The target is the HicB-like antitoxin of toxin-antitoxin system domain-containing protein from Companilactobacillus mishanensis, or possibly one domain of it.

Target sequence: MKAVYPVTMIKCDRDYSPYYINIPDFDFSFHAENIVDAMETARQNICKRIMKLNREGKVIPKSNSIIPTTYQSDIITLIDIDTDKYLNLPEKKRFKVMF

Starting minibinder sequence: GLEEIRDILVEAFEHGESKLEILEAIDEALDKVEALEDEEERKEALRLVRDAYFKFMRNISPDDDESEEEYRAVNKAGKRIFRRIREIDAALNN

Predicted complex (target, then binder):
């Protein structure tokens, strides 16, 4: 399945993961170190979510090329996805915070 | 104090069974940050909690075994904590 979805980003200037990313059509947010990582992580999470919804017979958000103009964000982009490229997504390792 | 906040975070990250449990612990840690009377201690404590939150959220992903209700609750908590951290930071740095 091929689709596009808007993704918004806020740059947080002081941290290891300075980008806060939101995917409105999936109501999902995460943080990333840079824009390239943010875009690829967004593709992976969208595809993982679509495949779960499809497997469960639930409604998948329609492809959406409308740029949201009401978000307070530093970056707004369209992300193309192809679920056939992500059929066997690797399991993400748990993150341990060292204090 | 700062030690209590660190203990909350360590316990959550070492023993938390779910994403929501970890986010709820971060939310509790922020309550303790706001309760600190010393401004410099509050700034250091906020940095500790913010670092933990960002490292956790960098690796967050949808899980195959979570319910739709859990999915929504996790994302709602993550967004709330992001906004909360920004609000506390703004109050501390004018």

Every structure and effect below came from computational prediction, and none was confirmed by experiment.

In silico, the first step, P62Y with F82Y, sharply lowered affinity relative to the starting design, which remained the parent. The binder's loop residue Pro62 had rested against target Phe28 and Asn45, its backbone hydrogen-bonding to Lys48. Binder Phe82, on helix 4, had lain against target Cys12, Tyr20 and His31. Tyrosine removed proline's backbone restraint at one site and added a hydroxyl at the other. The variant could not be placed reliably on the target, so neither change could be singled out.

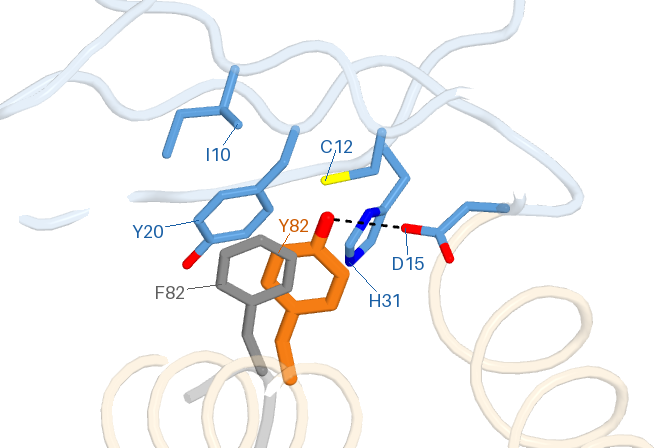
F82Y beside target Ile10, Cys12, Tyr20 and His31, with the old side chain gray, the new one orange and target residues blue. The close-ups each come from a single predicted structure, whose polar contacts are dashed; the discussion ignores those that don't recur across predictions.

For M57E, P62W and F82L together, the forecast was a severe impairment. Binder Met57, on helix 3, had touched target His31 and shared a backbone hydrogen bond with it. Glutamate put a charge in that close contact, while tryptophan added bulk to the loop and leucine removed the ring at 82. Any of these might have hurt, but no dependable complex emerged to show which.

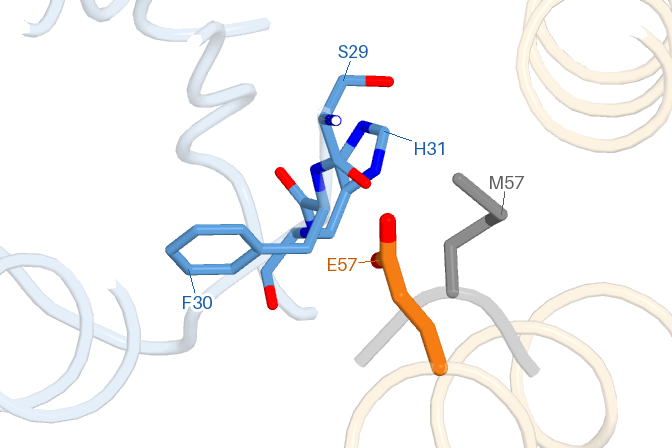
M57E with target Ser29, Phe30 and His31.

According to the prediction, F82L, R86G and D89G made the binder far worse at holding the target. All lay on helix 4, where Arg86 had grazed target Ile10 and Asp89 had formed a salt bridge with target Arg14. The binding position became uncertain. Besides losing the Phe82 ring, the helix received two glycines, whose flexibility may have destabilized it.

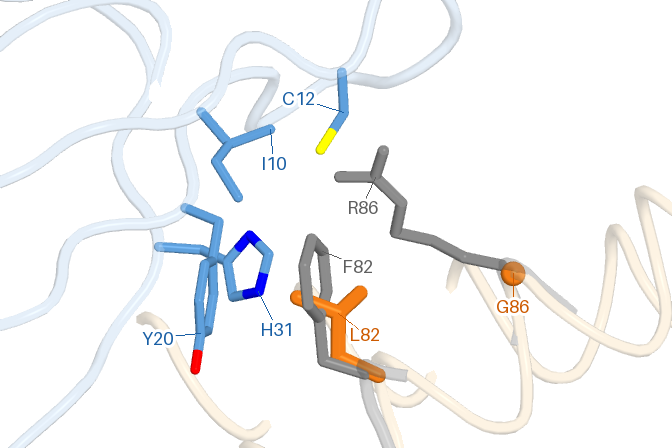
F82L and R86G overlaid on the parent's pose, near target Ile10, Cys12, Tyr20 and His31.

The next step, F54R, K55Q and I60L, pushed predicted binding upward, and this variant became the parent. On helix 3, Phe54 had leaned on target Asp15 and His31. Arginine kept the His31 contact, formed a salt bridge with target Asp13, hydrogen-bonded to the Tyr16 backbone and lay along Tyr16 and Ser17. A long, positive hydrogen-bond donor plausibly suited this acidic loop better than a bare ring. Binder position 55 traded target Phe95 for Tyr16, Val97 and a hydrogen bond to the Met98 backbone, while position 60 shifted from target Phe30 to Phe28. Binder Arg50 also no longer sat near the like charge of target Arg14, though binder Asp89 lost its bridge to that residue. The credit belonged to the three changes jointly.

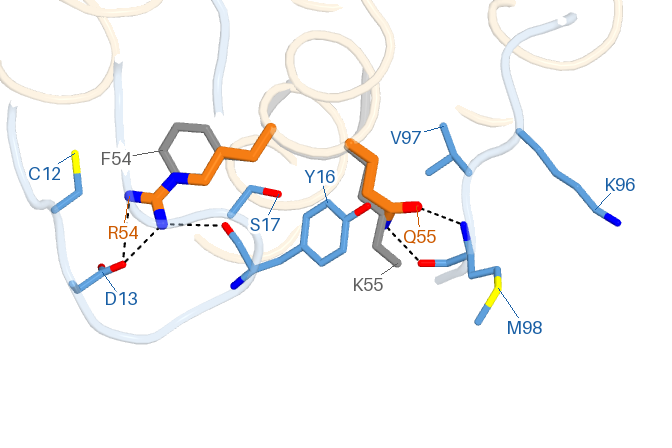
F54R and K55Q among target Asp13, Tyr16, Ser17, Val97 and Met98.

I22V with R58A came out level with the parent in the prediction and was not kept. Binder Ile22, on helix 2, had touched target Phe95, which the shorter valine no longer steadily reached. Binder Arg58 had hydrogen-bonded to target Tyr16, lain against Ser17 and paired with Glu33, whereas alanine only brushed the surface. The contacts did not explain why these losses cost so little, but both side chains appeared dispensable here.

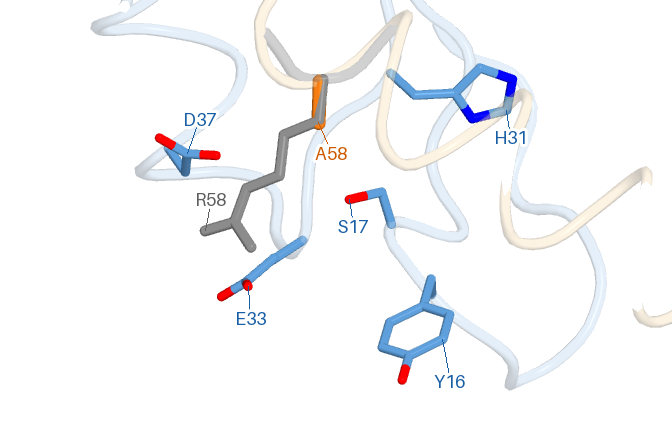
R58A facing target Tyr16, Ser17, His31, Glu33 and Asp37.

In silico, R54F, F56Y and N75Q greatly reduced affinity. Phenylalanine at binder position 54 still touched target Tyr16, Ser17 and His31, but could make neither the Asp13 salt bridge nor the backbone hydrogen bond. Binder Phe56 had met target Phe95, while tyrosine found no stable partner. On helix 4, Gln75 kept asparagine's links to target Phe28 and Ser29 but lost Asp27. Binder Met57 also lost its backbone bond to target His31. The result fitted a useful role for Arg54 without isolating it.

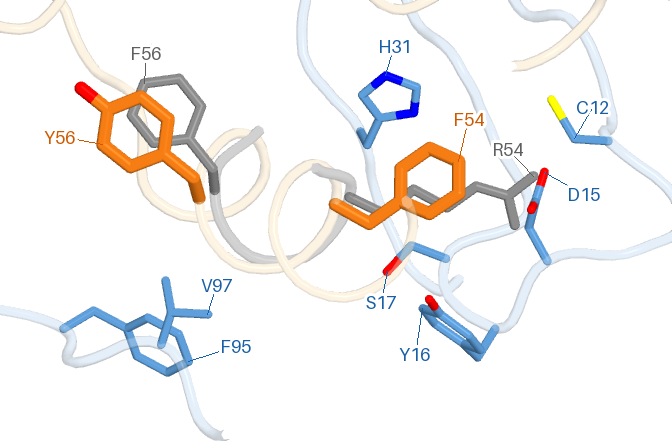
R54F and F56Y near target Tyr16, Ser17, His31 and Phe95.

A large impairment was the probable effect of L48Y with Y71Q. Binder Leu48, on helix 3, had packed against target Phe99. Binder Tyr71, on helix 4, had lain against target Phe28 and Arg49 and hydrogen-bonded to the Phe26 backbone. Tyrosine may have crowded the first site, and glutamine lacked a broad ring for the second. With no trustworthy pose, both explanations stayed tentative.

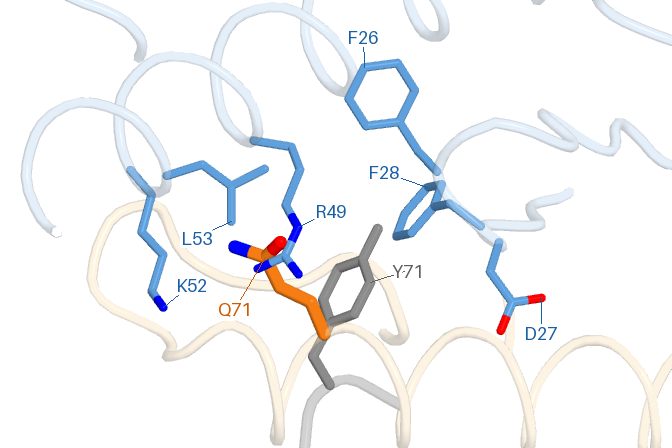
Y71Q overlaid on the parent's pose, beside target Phe26, Phe28 and Arg49.

According to the model, R54Y, R58A and F82M left the binder much less able to hold the target. Tyr54 touched target Arg14 and His31 but gave up arginine's bonds to Asp13 and Tyr16. Met82 retained target Tyr20 and His31 while losing Ile10 and Cys12, and binder Arg50 lost a salt bridge to target Asp15. Ala58 again made only glancing contact. Since R58A had been tolerated earlier, suspicion fell mainly on positions 54 and 82, although removing both arginines may have compounded the damage.

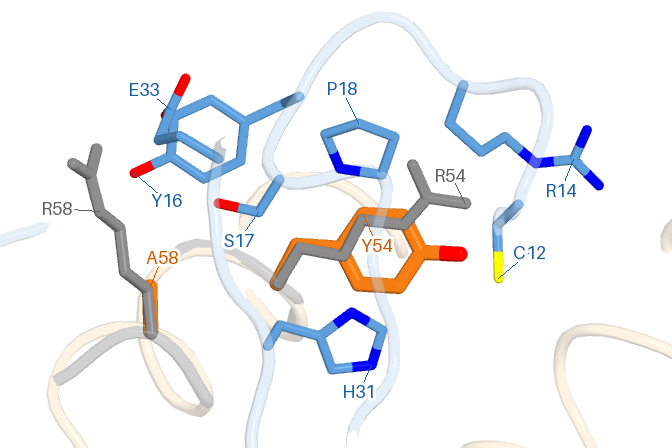
R54Y and R58A near target Arg14, Tyr16, Ser17, His31 and Glu33.

R47K, Q55K and N93S moved computed binding essentially nowhere, and the parent stayed. Binder Lys47 skimmed target Asp15 just as arginine had, and position 93 had no lasting contact either way. Binder Lys55 kept target Tyr16 but lost Val97 and the Met98 hydrogen bond, and the backbone bond between binder Met57 and target His31 disappeared too. This suggested that neither bond was essential, and that glutamine at 55 had not been the main source of the earlier gain.

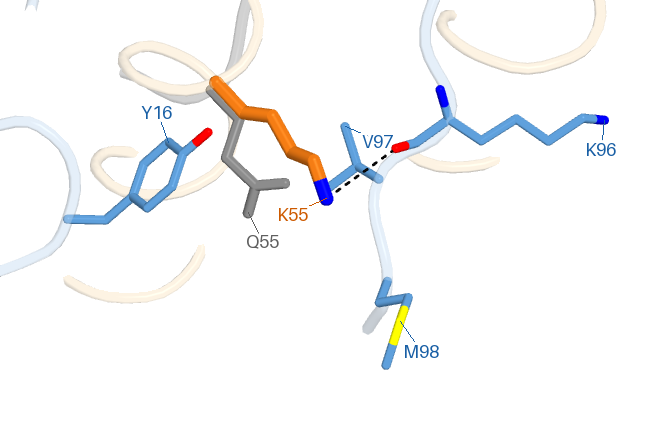
Q55K alongside target Tyr16, Lys96, Val97 and Met98.

R47Y with D51L registered as a predicted improvement on the parent, and both changes were carried forward. Along helix 3, Tyr47 settled against target Asp15, which arginine had scarcely reached. Binder Asp51 had only grazed target Tyr16 and Met98, but leucine packed against both Tyr16 and Phe99. Binder Phe13 also gained contact with target Lys96. Aspartate is costly to strip of water, whereas leucine benefits from burial against aromatic rings, a likely reason for the gain, though Tyr47 may have shared in it.

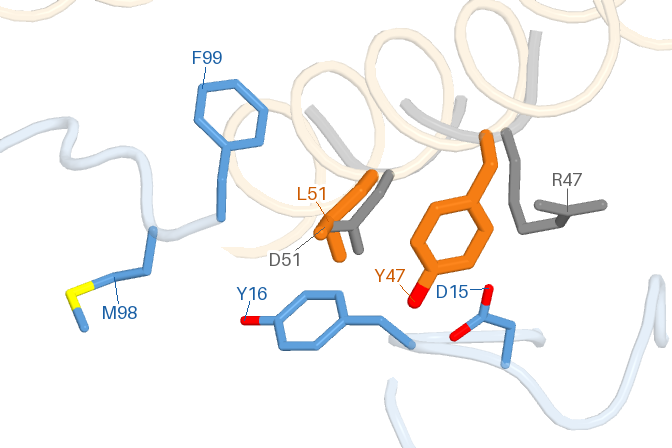
D51L and R47Y against target Asp15, Tyr16, Met98 and Phe99.

In silico, L51Q, D65E and F82Y lowered affinity. The polar Gln51 made only light contact with the target rings that leucine had packed against. In the binder's loop, Glu65 lost aspartate's salt bridge to target Lys92 despite carrying the same charge. Tyr82 held target Cys12 and Tyr20 but lost Ile10 and His31. Binder Arg50 and Arg54 both lost salt bridges to target Asp13, which now lay near the like charge of binder Asp89, so the damage seemed widely spread.

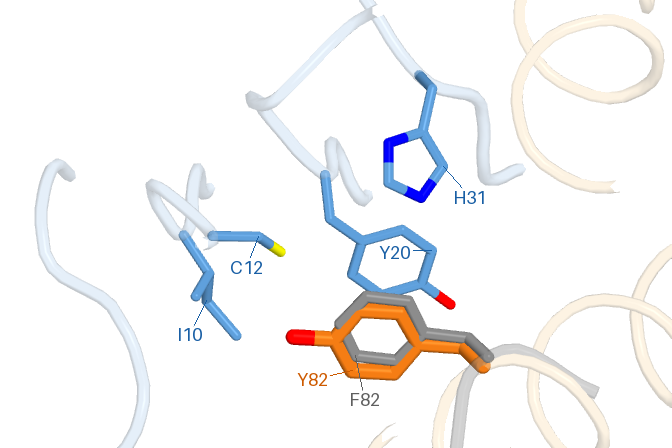
F82Y beside target Ile10, Cys12, Tyr20 and His31.

The outlook for M57L, L60M and Y71F was a probable major impairment. In the parent, Met57 lay along target Ser29, Phe30 and His31, and Leu60 rested on Phe28. The changes looked conservative, yet the model found no convincing arrangement. Leucine branches where methionine is slender, and phenylalanine lacks the hydroxyl that probably linked binder Tyr71 to the target's Phe26 backbone. Exact shape and hydrogen bonding may therefore have mattered along this strand.

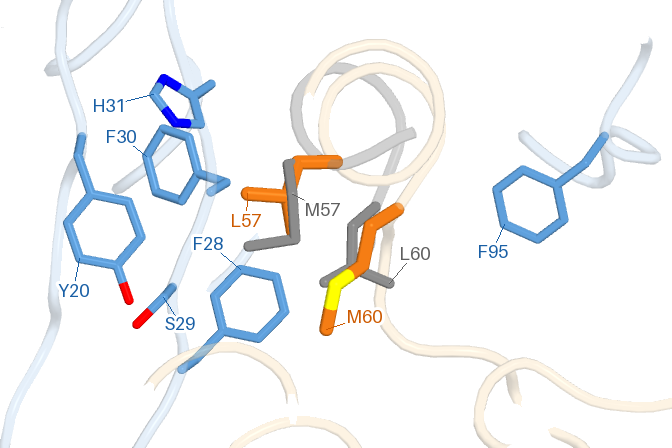
M57L and L60M near target Phe28, Ser29, Phe30 and His31.

By the prediction, L51D with Q55R made the binder worse at holding the target. Restored Asp51 barely reached target Tyr16 and lost Phe99. Binder Arg55 kept Tyr16 but lost target Val97 and Met98, as lysine had. Because lysine's similar losses had been tolerated, removing Leu51 was the likelier cause.

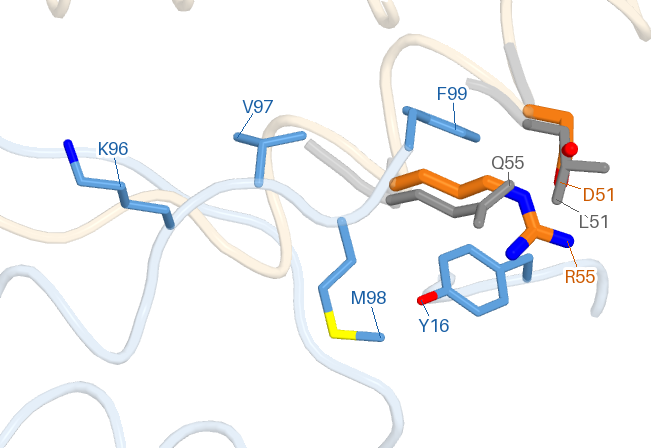
Q55R and L51D with target Tyr16, Val97, Met98 and Phe99.

K19L with S61W drove modelled binding steeply downward. Binder Lys19, on helix 2, had packed against target Phe95, while the loop's Ser61 sat lightly among target Phe28, Asn45, Lys48 and Lys93. No reliable complex was obtained. A residue with faint contacts can still occupy a tight space, and tryptophan may simply have been too large.

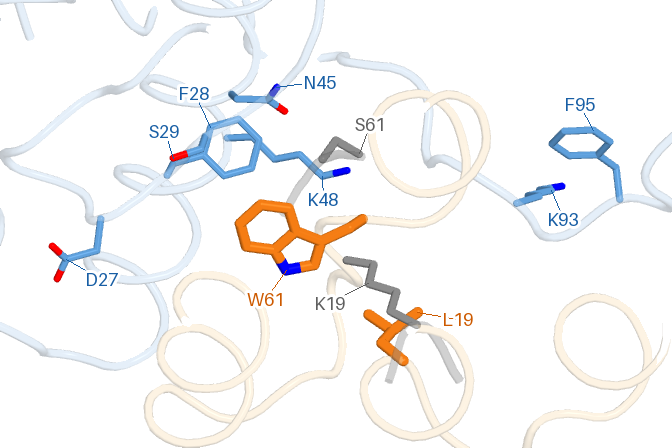
S61W and K19L near target Phe28, Asn45, Lys48, Lys93 and Phe95.

S61Y with D64R was computed to be a large regression from the parent, again without a credible pose. Tyrosine placed another big ring at the serine site. Binder Asp64 had formed a salt bridge with target Arg55, so arginine would be expected to turn attraction into repulsion. Crowding, charge or both could have been responsible.

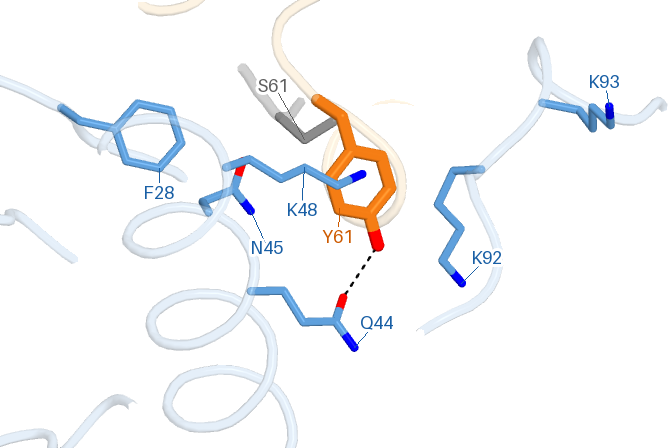
S61Y among target Phe28, Asn45, Lys48, Lys92 and Lys93.

In silico, L51E, N59D and F82M cut affinity heavily. Glu51 still met target Tyr16 but lost Phe99, as the other polar replacements largely had. At the end of helix 3, Asp59 kept asparagine's contact with target Phe95 but lost Lys93. Met82 retained only target Tyr20. Binder Tyr47 also left target Asp15, and binder Arg54 lost its bonds to target Asp13 and Tyr16, perhaps because the added negative charge was unwelcome near that acidic loop.

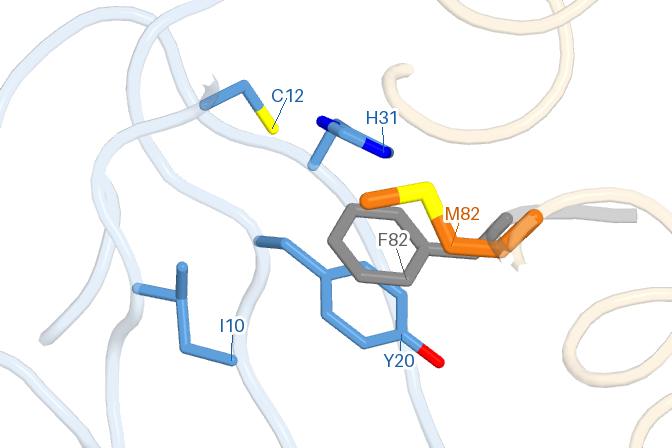
F82M with target Ile10, Cys12, Tyr20 and His31.

For F13R, R50K and P62E, the prediction was an impairment. On helix 1, Arg13 gained a hydrogen bond to the target's Val97 backbone but lost phenylalanine's contact with Phe95. Binder Lys50 preserved the salt bridge to target Asp13. Glu62 kept the backbone bond to target Lys48 and added salt bridges to Arg49 and Lys52, yet gave up proline's packing on Phe28, Asn45 and Lys48. Binder Leu51 lost target Phe99 as well. The new polar links apparently did not repay the lost packing.

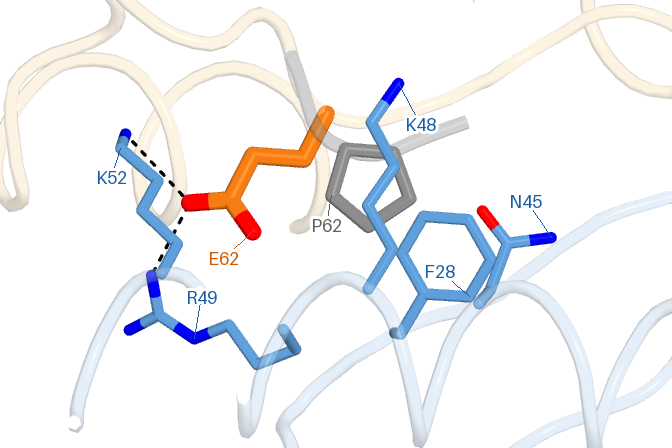
P62E near target Phe28, Asn45, Lys48, Arg49 and Lys52.

The best design overall carried R47Y, D51L, F54R, K55Q and I60L. It was predicted to bind far better than the starting design, with a confidently modelled interface.

Final sequence: GLEEIRDILVEAFEHGESKLEILEAIDEALDKVEALEDEEERKEALYLVRLAYRQFMRNLSPDDDESEEEYRAVNKAGKRIFRRIREIDAALNN

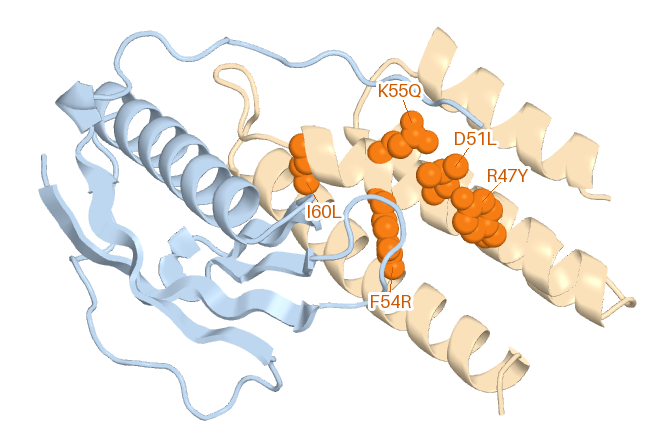
The whole final complex, with the target pale blue, the binder pale orange and the side chains that differ from the start as orange spheres.

The predictions favored nonpolar packing around the target's tail, Phe95 to Phe99, from binder Leu9, Val10, Phe13, Leu48, Phe56 and particularly Leu51, which joined target Phe99 to Tyr16. At the target's acidic loop, they favored Arg54 reaching Asp13, supported by a positive residue at binder position 50 and by Tyr47 against target Asp15. Along the target's strands, they favored binder Met57, Leu60, Tyr71 with its hydroxyl, Asn75 and Phe82. In the binder's loop, they favored a small residue at 61, proline at 62, and acidic Asp64 and Asp65 facing target Arg55 and Lys92. Binder positions 22, 55, 58 and 93 appeared more forgiving.

The predictions disfavored designs with polar residues at binder position 51, aromatic rings at 54, 61 or 62, a positive charge at 64, glycines in helix 4, or tyrosine, leucine or methionine in place of Phe82. Since every change was tried in combination, these preferences remained inferences, best supported where several variants agreed.